Editing a nanobody against a mitochondrial translocase subunit

The target is a mitochondrial import inner membrane translocase subunit from Hypocreales: MDMLTASEQRTLEQRMQKRQVKEFMGAFGGLVEHCFNSCVDDFTSKALSSRENGCINRCVLKWMATQQRVSERFQEHNAQITQQMQK

The starting nanobody, numbered sequentially rather than by an antibody scheme: QVQLQESGGGLVQAGGSLRLSCAASGSSVSDYIMGWYRQAPGKQRELVAVIVLDITLYADSVKGRFTISRDNAKNTVYLQMDSLRPEDTAVYYCNALLMANLNYSYWGQGTQVTVSS

Predicted structure:
Amino acid sequence: MDMLTASEQRTLEQRMQKRQVKEFMGAFGGLVEHCFNSCVDDFTSKALSSRENGCINRCVLKWMATQQRVSERFQEHNAQITQQMQK
Amino acid sequence: QVQLQESGGGLVQAGGSLRLSCAASGSSVSDYIMGWYRQAPGKQRELVAVIVLDITLYADSVKGRFTISRDNAKNTVYLQMDSLRPEDTAVYYCNALLMANLNYSYWGQGTQVTVSS
């Protein structure tokens, strides 16, 4: 890593971030599929009803709120570990 | 690591409009799932709007009245609030959840919105 030019280091960082964003997009697609399967019971219609669309929207928003709460616990735990290591 | 600062709150009459801003520093907003939460007195904090990549999602209580948007050049996320109601009165918080690692999220300090009848 220290043998790379500054330009080469920036390029590698950008490619790693792009890959991580693509992996997130795959996981997000899986979430949407999960919510679809949980909310849609009627496969005889081509279009989703207003209720089905509302259900999917609420399902995705609930997941987002849940991830935020998980991140709070993770960050609280890391802060405790960091403080102990600095003592 | 992103720092978030909300602005644009205030007192407004029912039926009025406000535009909240969430200015970010330290990282690009495009790397995050950006959201607006609100918390009214005595109530739990609720997620009202999310923008991730180019996808926007809204809570049922605000759909059709609120619009979330992102300006990457200004590194700022907005919440346009139209047709405001007294029940929209709350402290509004900006939140950033890192796409690359969902264990990391960051909050602003909040901005008060008060809607009088």

Every structure and binding effect here is computed, not measured.

1. What happens when the binder has arginine in place of Leu57, lysine in place of Tyr58 and glutamate in place of Ser105? It is predicted to bind far worse than the start, which remains the current lead. Leu57 originally rests against the target's Val60 and Leu61, while Ser105 hydrogen-bonds to its Ser71. Long, charged side chains may suit neither site, but the mutant has no reliable model to check.

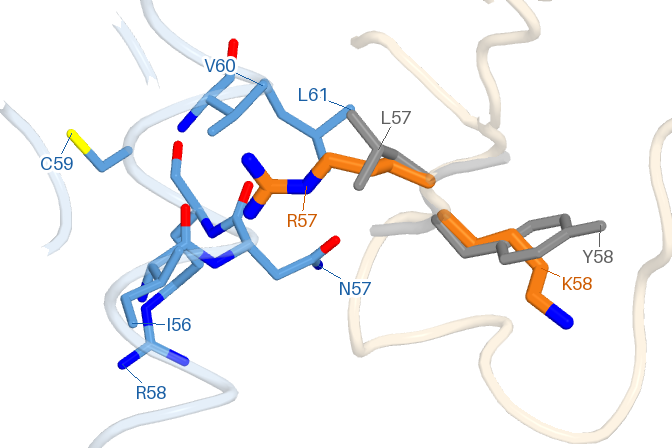
Arginine in place of Leu57 and lysine in place of Tyr58, overlaid on the earlier pose near target Asn57, Val60 and Leu61, with old side chains gray, new ones orange and target residues blue. In every panel, a dashed line is a polar contact in that particular model; a bond that most other predictions lack is treated as absent in the text.

2. How about lysine in place of Leu53, threonine in place of Leu102 and arginine in place of Tyr104? A much weaker binder is expected. In the current lead, Leu102 touches target Phe24, Trp63 and Gln67, Leu53 meets target Met25, and Tyr104 lies against target Phe74. The new arrangement is uncertain, but these polar replacements probably give up hydrophobic packing.

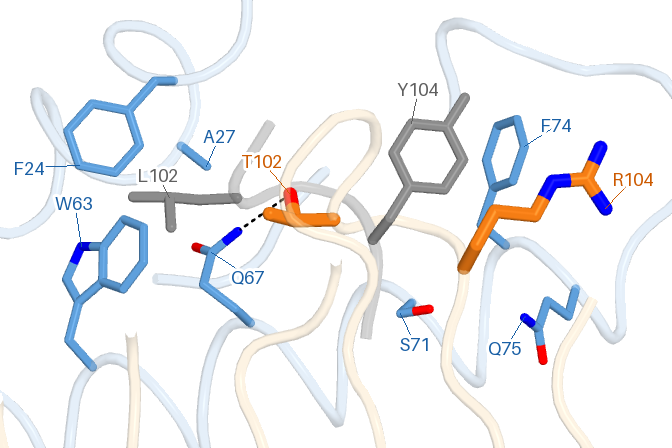
Threonine in place of Leu102 and arginine in place of Tyr104, with target Phe24, Trp63 and Phe74.

3. What comes of phenylalanine in place of Tyr58 and serine in place of Tyr104? The mutant is predicted to bind worse, and cannot be placed with confidence. Tyr58 bonds to target Asn57 through its backbone, which phenylalanine retains. Suspicion therefore falls on serine, likely too small to cover target Phe74 and Gln75.

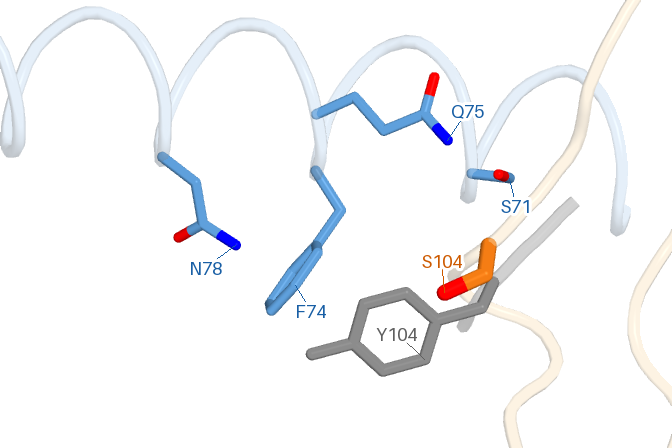
Serine in place of Tyr104, beside target Phe74 and Gln75.

4. What about leucine in place of both Asp31 and Asn103? This is expected to be a stronger binder, and becomes the current lead. In CDR1, the first binding loop, Leu31 reaches target Gln17 where aspartate had no steady partner, and neighboring Ser30 gains a hydrogen bond to that glutamine. In CDR3, Leu103 meets target Phe74 as asparagine did, plausibly offering the ring a better nonpolar surface. Either edit could be responsible.

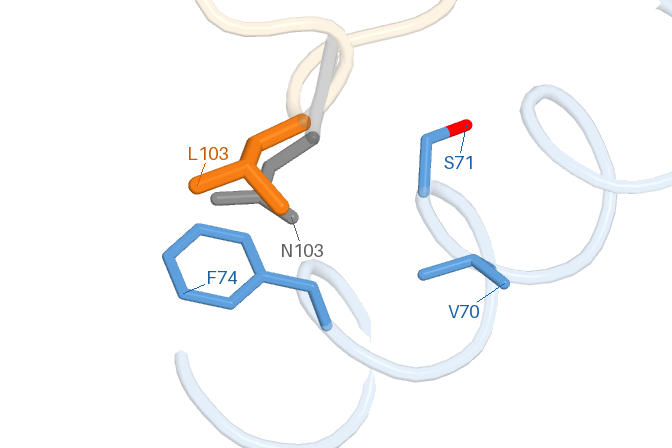
Leucine in place of Asn103, near target Val70, Ser71 and Phe74.

5. How does the current lead take aspartate in place of Leu53, leucine in place of Met99 and asparagine in place of Ser105? It is predicted to bind much worse. Leu53 and Met99 both cover target Val21 and Phe24, and Ser105 hydrogen-bonds to target Gln68, Ser71 and Gln75. With no trustworthy new structure, we can only infer that the hydrophobic patch, the polar network or both are disturbed.

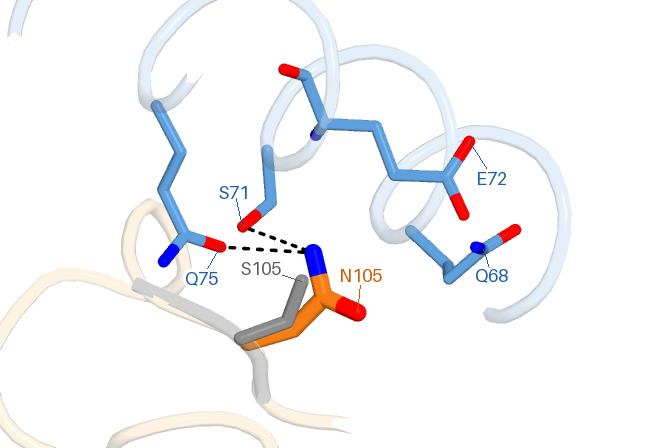
Asparagine in place of Ser105, among target Gln68, Ser71 and Gln75.

6. What if we have serine in place of Leu53 and phenylalanine in place of Leu98? We expect a weaker binder. Ser53 trades target Val21 and Phe24 for Met25, and the bond from binder Ser30 to target Gln17 disappears. Position 98 has no steady contact either way, so any effect there is probably indirect.

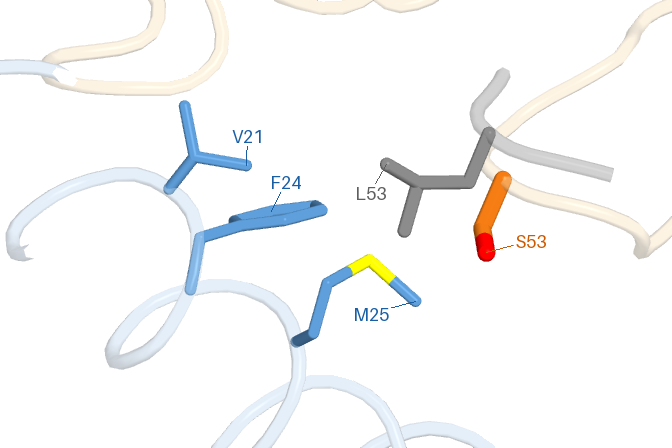
Serine in place of Leu53, with target Val21, Phe24 and Met25.

7. Where do proline in place of Leu31, leucine in place of Val52 and glutamine in place of Ile55 take us? To a mutant predicted to bind worse. Leu52 adds contact with target Phe28, but Gln55 lets go of that ring. Pro31 leaves target Gln17 and only grazes Gln20, so the losses may outweigh the gain.

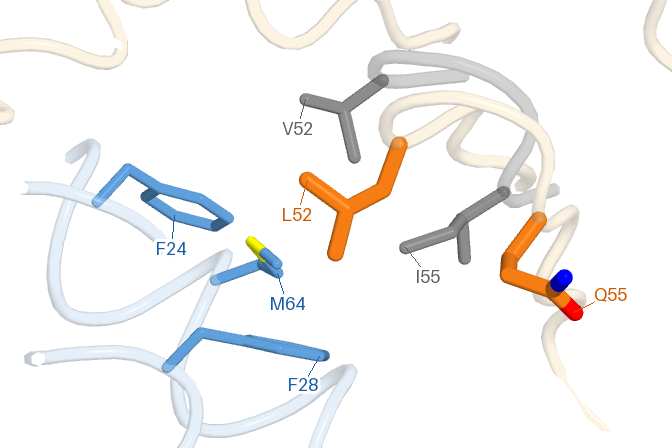
Leucine in place of Val52 and glutamine in place of Ile55, near target Phe24 and Phe28.

8. What follows from asparagine in place of Leu31, phenylalanine in place of Ala100 and asparagine in place of Ser105? The result is expected to be a far weaker binder, with no dependable pose. Ala100 sits against target Gln20, where a ring might not fit. The other edits could cost the packing on target Gln17 and the serine's hydrogen bonds.

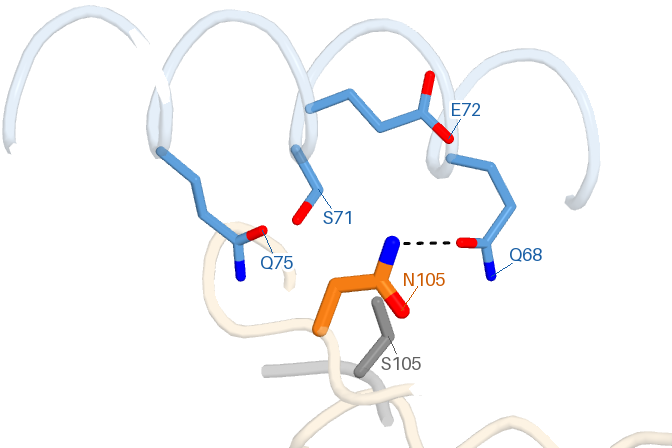
Asparagine in place of Ser105, beside target Gln68, Ser71, Glu72 and Gln75.

9. And aspartate in place of Asn95, with leucine in place of Tyr104? This pair is predicted to bind far worse. Asn95 only brushes target Gln68, whereas Tyr104 leans on target Phe74 and Gln75. The new contacts are unresolved, but losing the ring or partly burying a charge could each be costly.

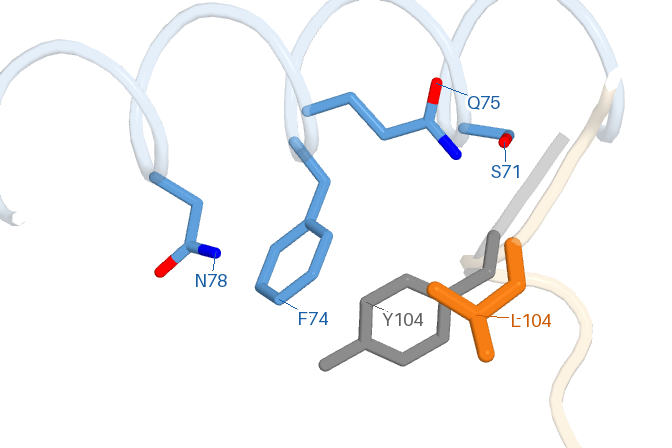
Leucine in place of Tyr104, near target Phe74, Gln75 and Asn78.

10. What do isoleucine in place of Leu53 and arginine in place of Leu97 do? A much weaker binder is expected. Isoleucine keeps position 53 hydrophobic, while arginine brings length and charge where Leu97 fits against target Gln67. That makes arginine the likelier cause, though no firm model confirms it.

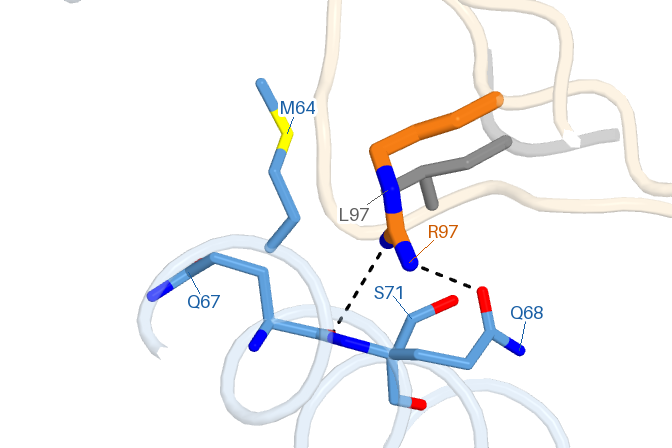
Arginine in place of Leu97, with target Met64, Gln67 and Gln68.

11. How do leucine in place of Tyr58 and threonine in place of Tyr106 fare? The mutant is predicted to bind about as well as the current lead, and is not carried forward. Both tyrosines only skim the target, which may explain the tolerance. Leu58 makes a backbone hydrogen bond to target Asn57, and Thr106 has no lasting contact.

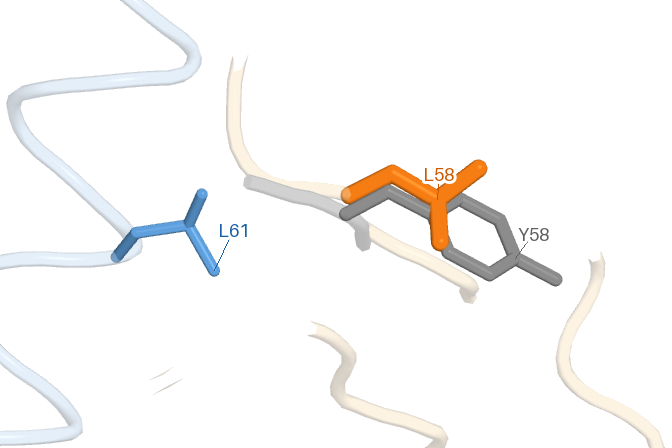
Leucine in place of Tyr58, beside target Leu61.

12. What would you expect from valine in place of Leu57 and glycine in place of Asn95? The prediction is that it binds far worse. Position 57 moves from target Val60 and Met64 to Asn57 and Leu61, and binder Leu53 loses target Phe24. Valine may be too short for this hydrophobic patch, and glycine might loosen the base of CDR3.

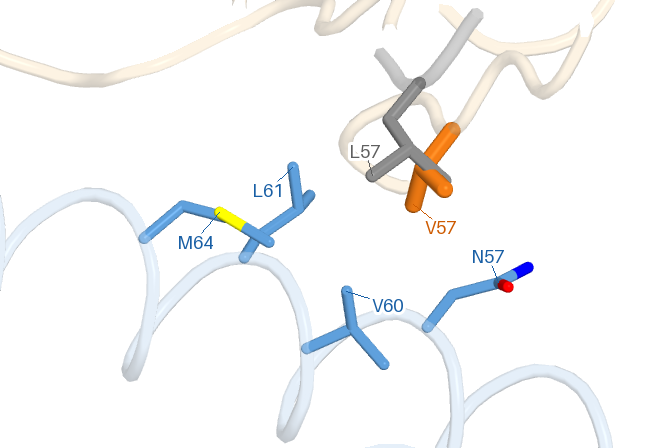
Valine in place of Leu57, among target Asn57, Val60, Leu61 and Met64.

13. What about leucine in place of Ile55 and phenylalanine in place of Leu103? This is expected to be a weaker binder. Leu55 still touches target Phe28, and Phe103 keeps target Phe74 while adding Val70 and a backbone bond to Ser71. The contacts do not explain the result.

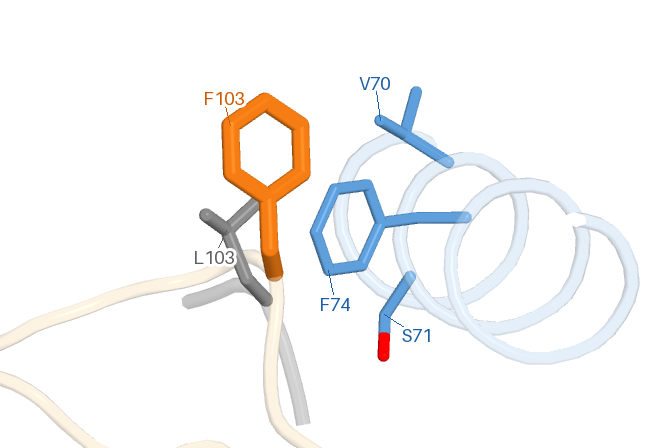
Phenylalanine in place of Leu103, with target Val70, Ser71 and Phe74.

14. What happens with valine in place of both Asn95 and Leu97, plus tryptophan in place of Tyr106? The mutant is predicted to bind much worse. Of the original three, only Leu97 sits firmly against the target, at Gln67. Two beta-branched residues might shorten that reach or reshape CDR3, but the new geometry is uncertain.

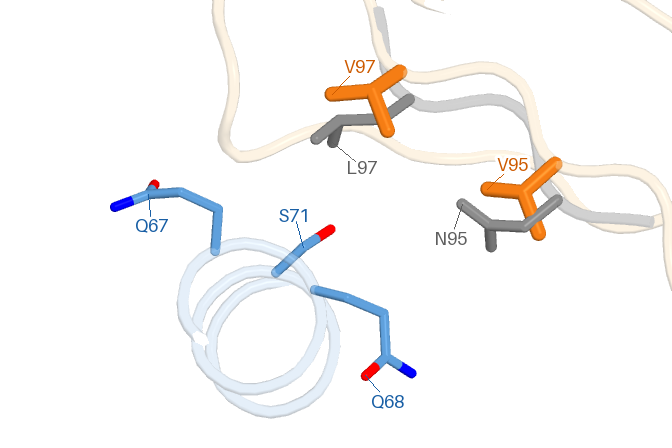
Valine in place of Asn95 and Leu97, near target Gln67, Gln68 and Ser71.

15. How about valine in place of Ala100, isoleucine in place of Tyr104 and threonine in place of Ser105? We expect a far weaker binder, and no convincing pose emerges. The ring against target Phe74 is gone. Threonine keeps a hydroxyl, but its extra methyl may crowd the bonds to target Gln68, Ser71 and Gln75.

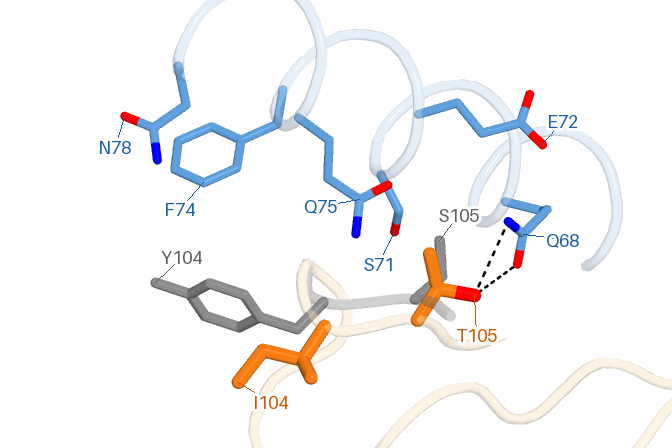
Isoleucine in place of Tyr104 and threonine in place of Ser105, with target Gln68, Ser71, Phe74 and Gln75.

16. What comes of phenylalanine in place of both Val50 and Leu57, with serine in place of Leu53? This mutant is predicted to bind better, and becomes the current lead. In CDR2, Phe50 spans target Val60, Leu61 and Met64, where valine reached only Met64. Phe57 keeps target Val60 and exchanges Met64 for Phe28. Ser53 merely grazes target Met25 and also appeared in mutant 6, so the rings filling this hydrophobic face are the likelier benefit, though no edit is isolated.

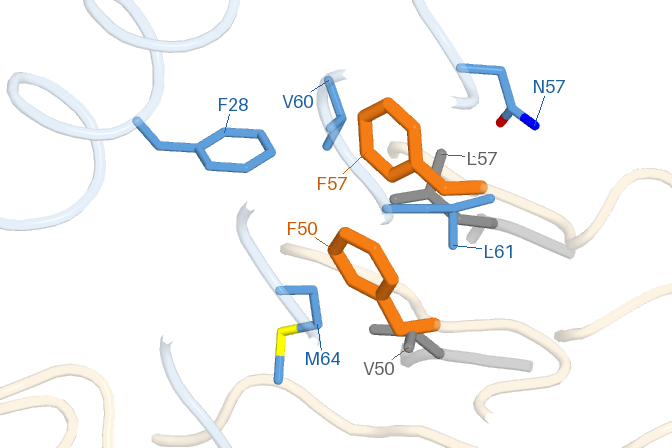
Phenylalanine in place of Val50 and Leu57, near target Phe28, Val60, Leu61 and Met64.

17. What do isoleucine in place of Met99 and aspartate in place of Ser105 bring? A much weaker binder is expected. The nanobody shifts, and neither new residue holds a steady contact. Packing on target Val21 and Phe24 is lost at position 99, as are the hydrogen bonds at 105, where aspartate may be repelled by nearby target Glu72.

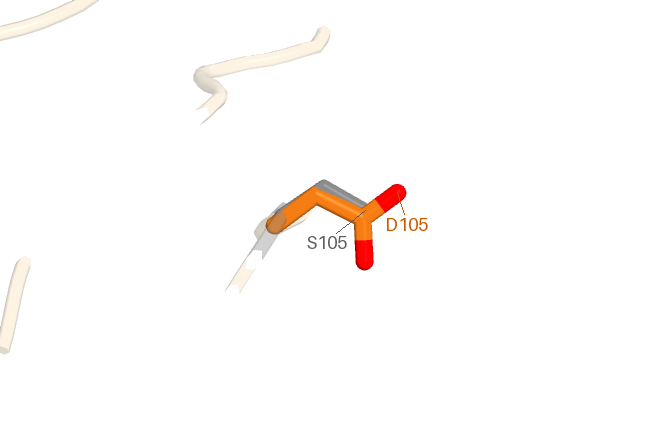
Aspartate in place of Ser105, with the previous binder laid onto the new pose.

The best design overall is mutant 16, predicted to bind far better than the start. It carries Leu31, Phe50, Ser53, Phe57 and Leu103, and its modelled interface is moderately confident.

Its sequence: QVQLQESGGGLVQAGGSLRLSCAASGSSVSLYIMGWYRQAPGKQRELVAFIVSDITFYADSVKGRFTISRDNAKNTVYLQMDSLRPEDTAVYYCNALLMANLLYSYWGQGTQVTVSS

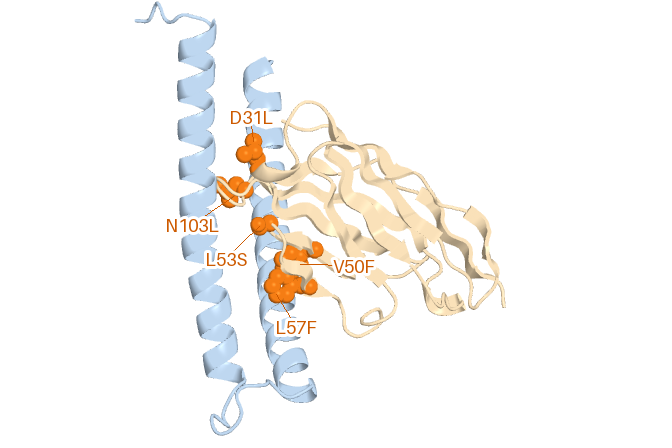
The whole final complex, with the target pale blue, the binder pale orange and side chains changed from the start as orange spheres.

What, then, does this target want? The predictions favor broad hydrophobic cover of its helices. The binder's Phe50 and Phe57 supply rings for target Phe28, Val60, Leu61 and Met64, while its nonpolar Ile33, Val52, Met99 and Leu102 surround target Phe24. Leucines at 31 and 103 are favored as a pair, with aromatic Tyr104 against target Phe74. The polar side rests on the binder's small Ser105, bonded to target Gln68, Ser71 and Gln75, and on unedited salt bridges from its Arg45 and Asp60 to target Glu72 and Arg58.

The predictions disfavor adding charge at the binder's hydrophobic contacts, and every mutant replacing its Asn95, Leu97, Met99, Ala100, Leu102, Tyr104 or Ser105 is expected to be weaker. Because those edits always came with others, they argue for keeping these residues without proving that each is essential.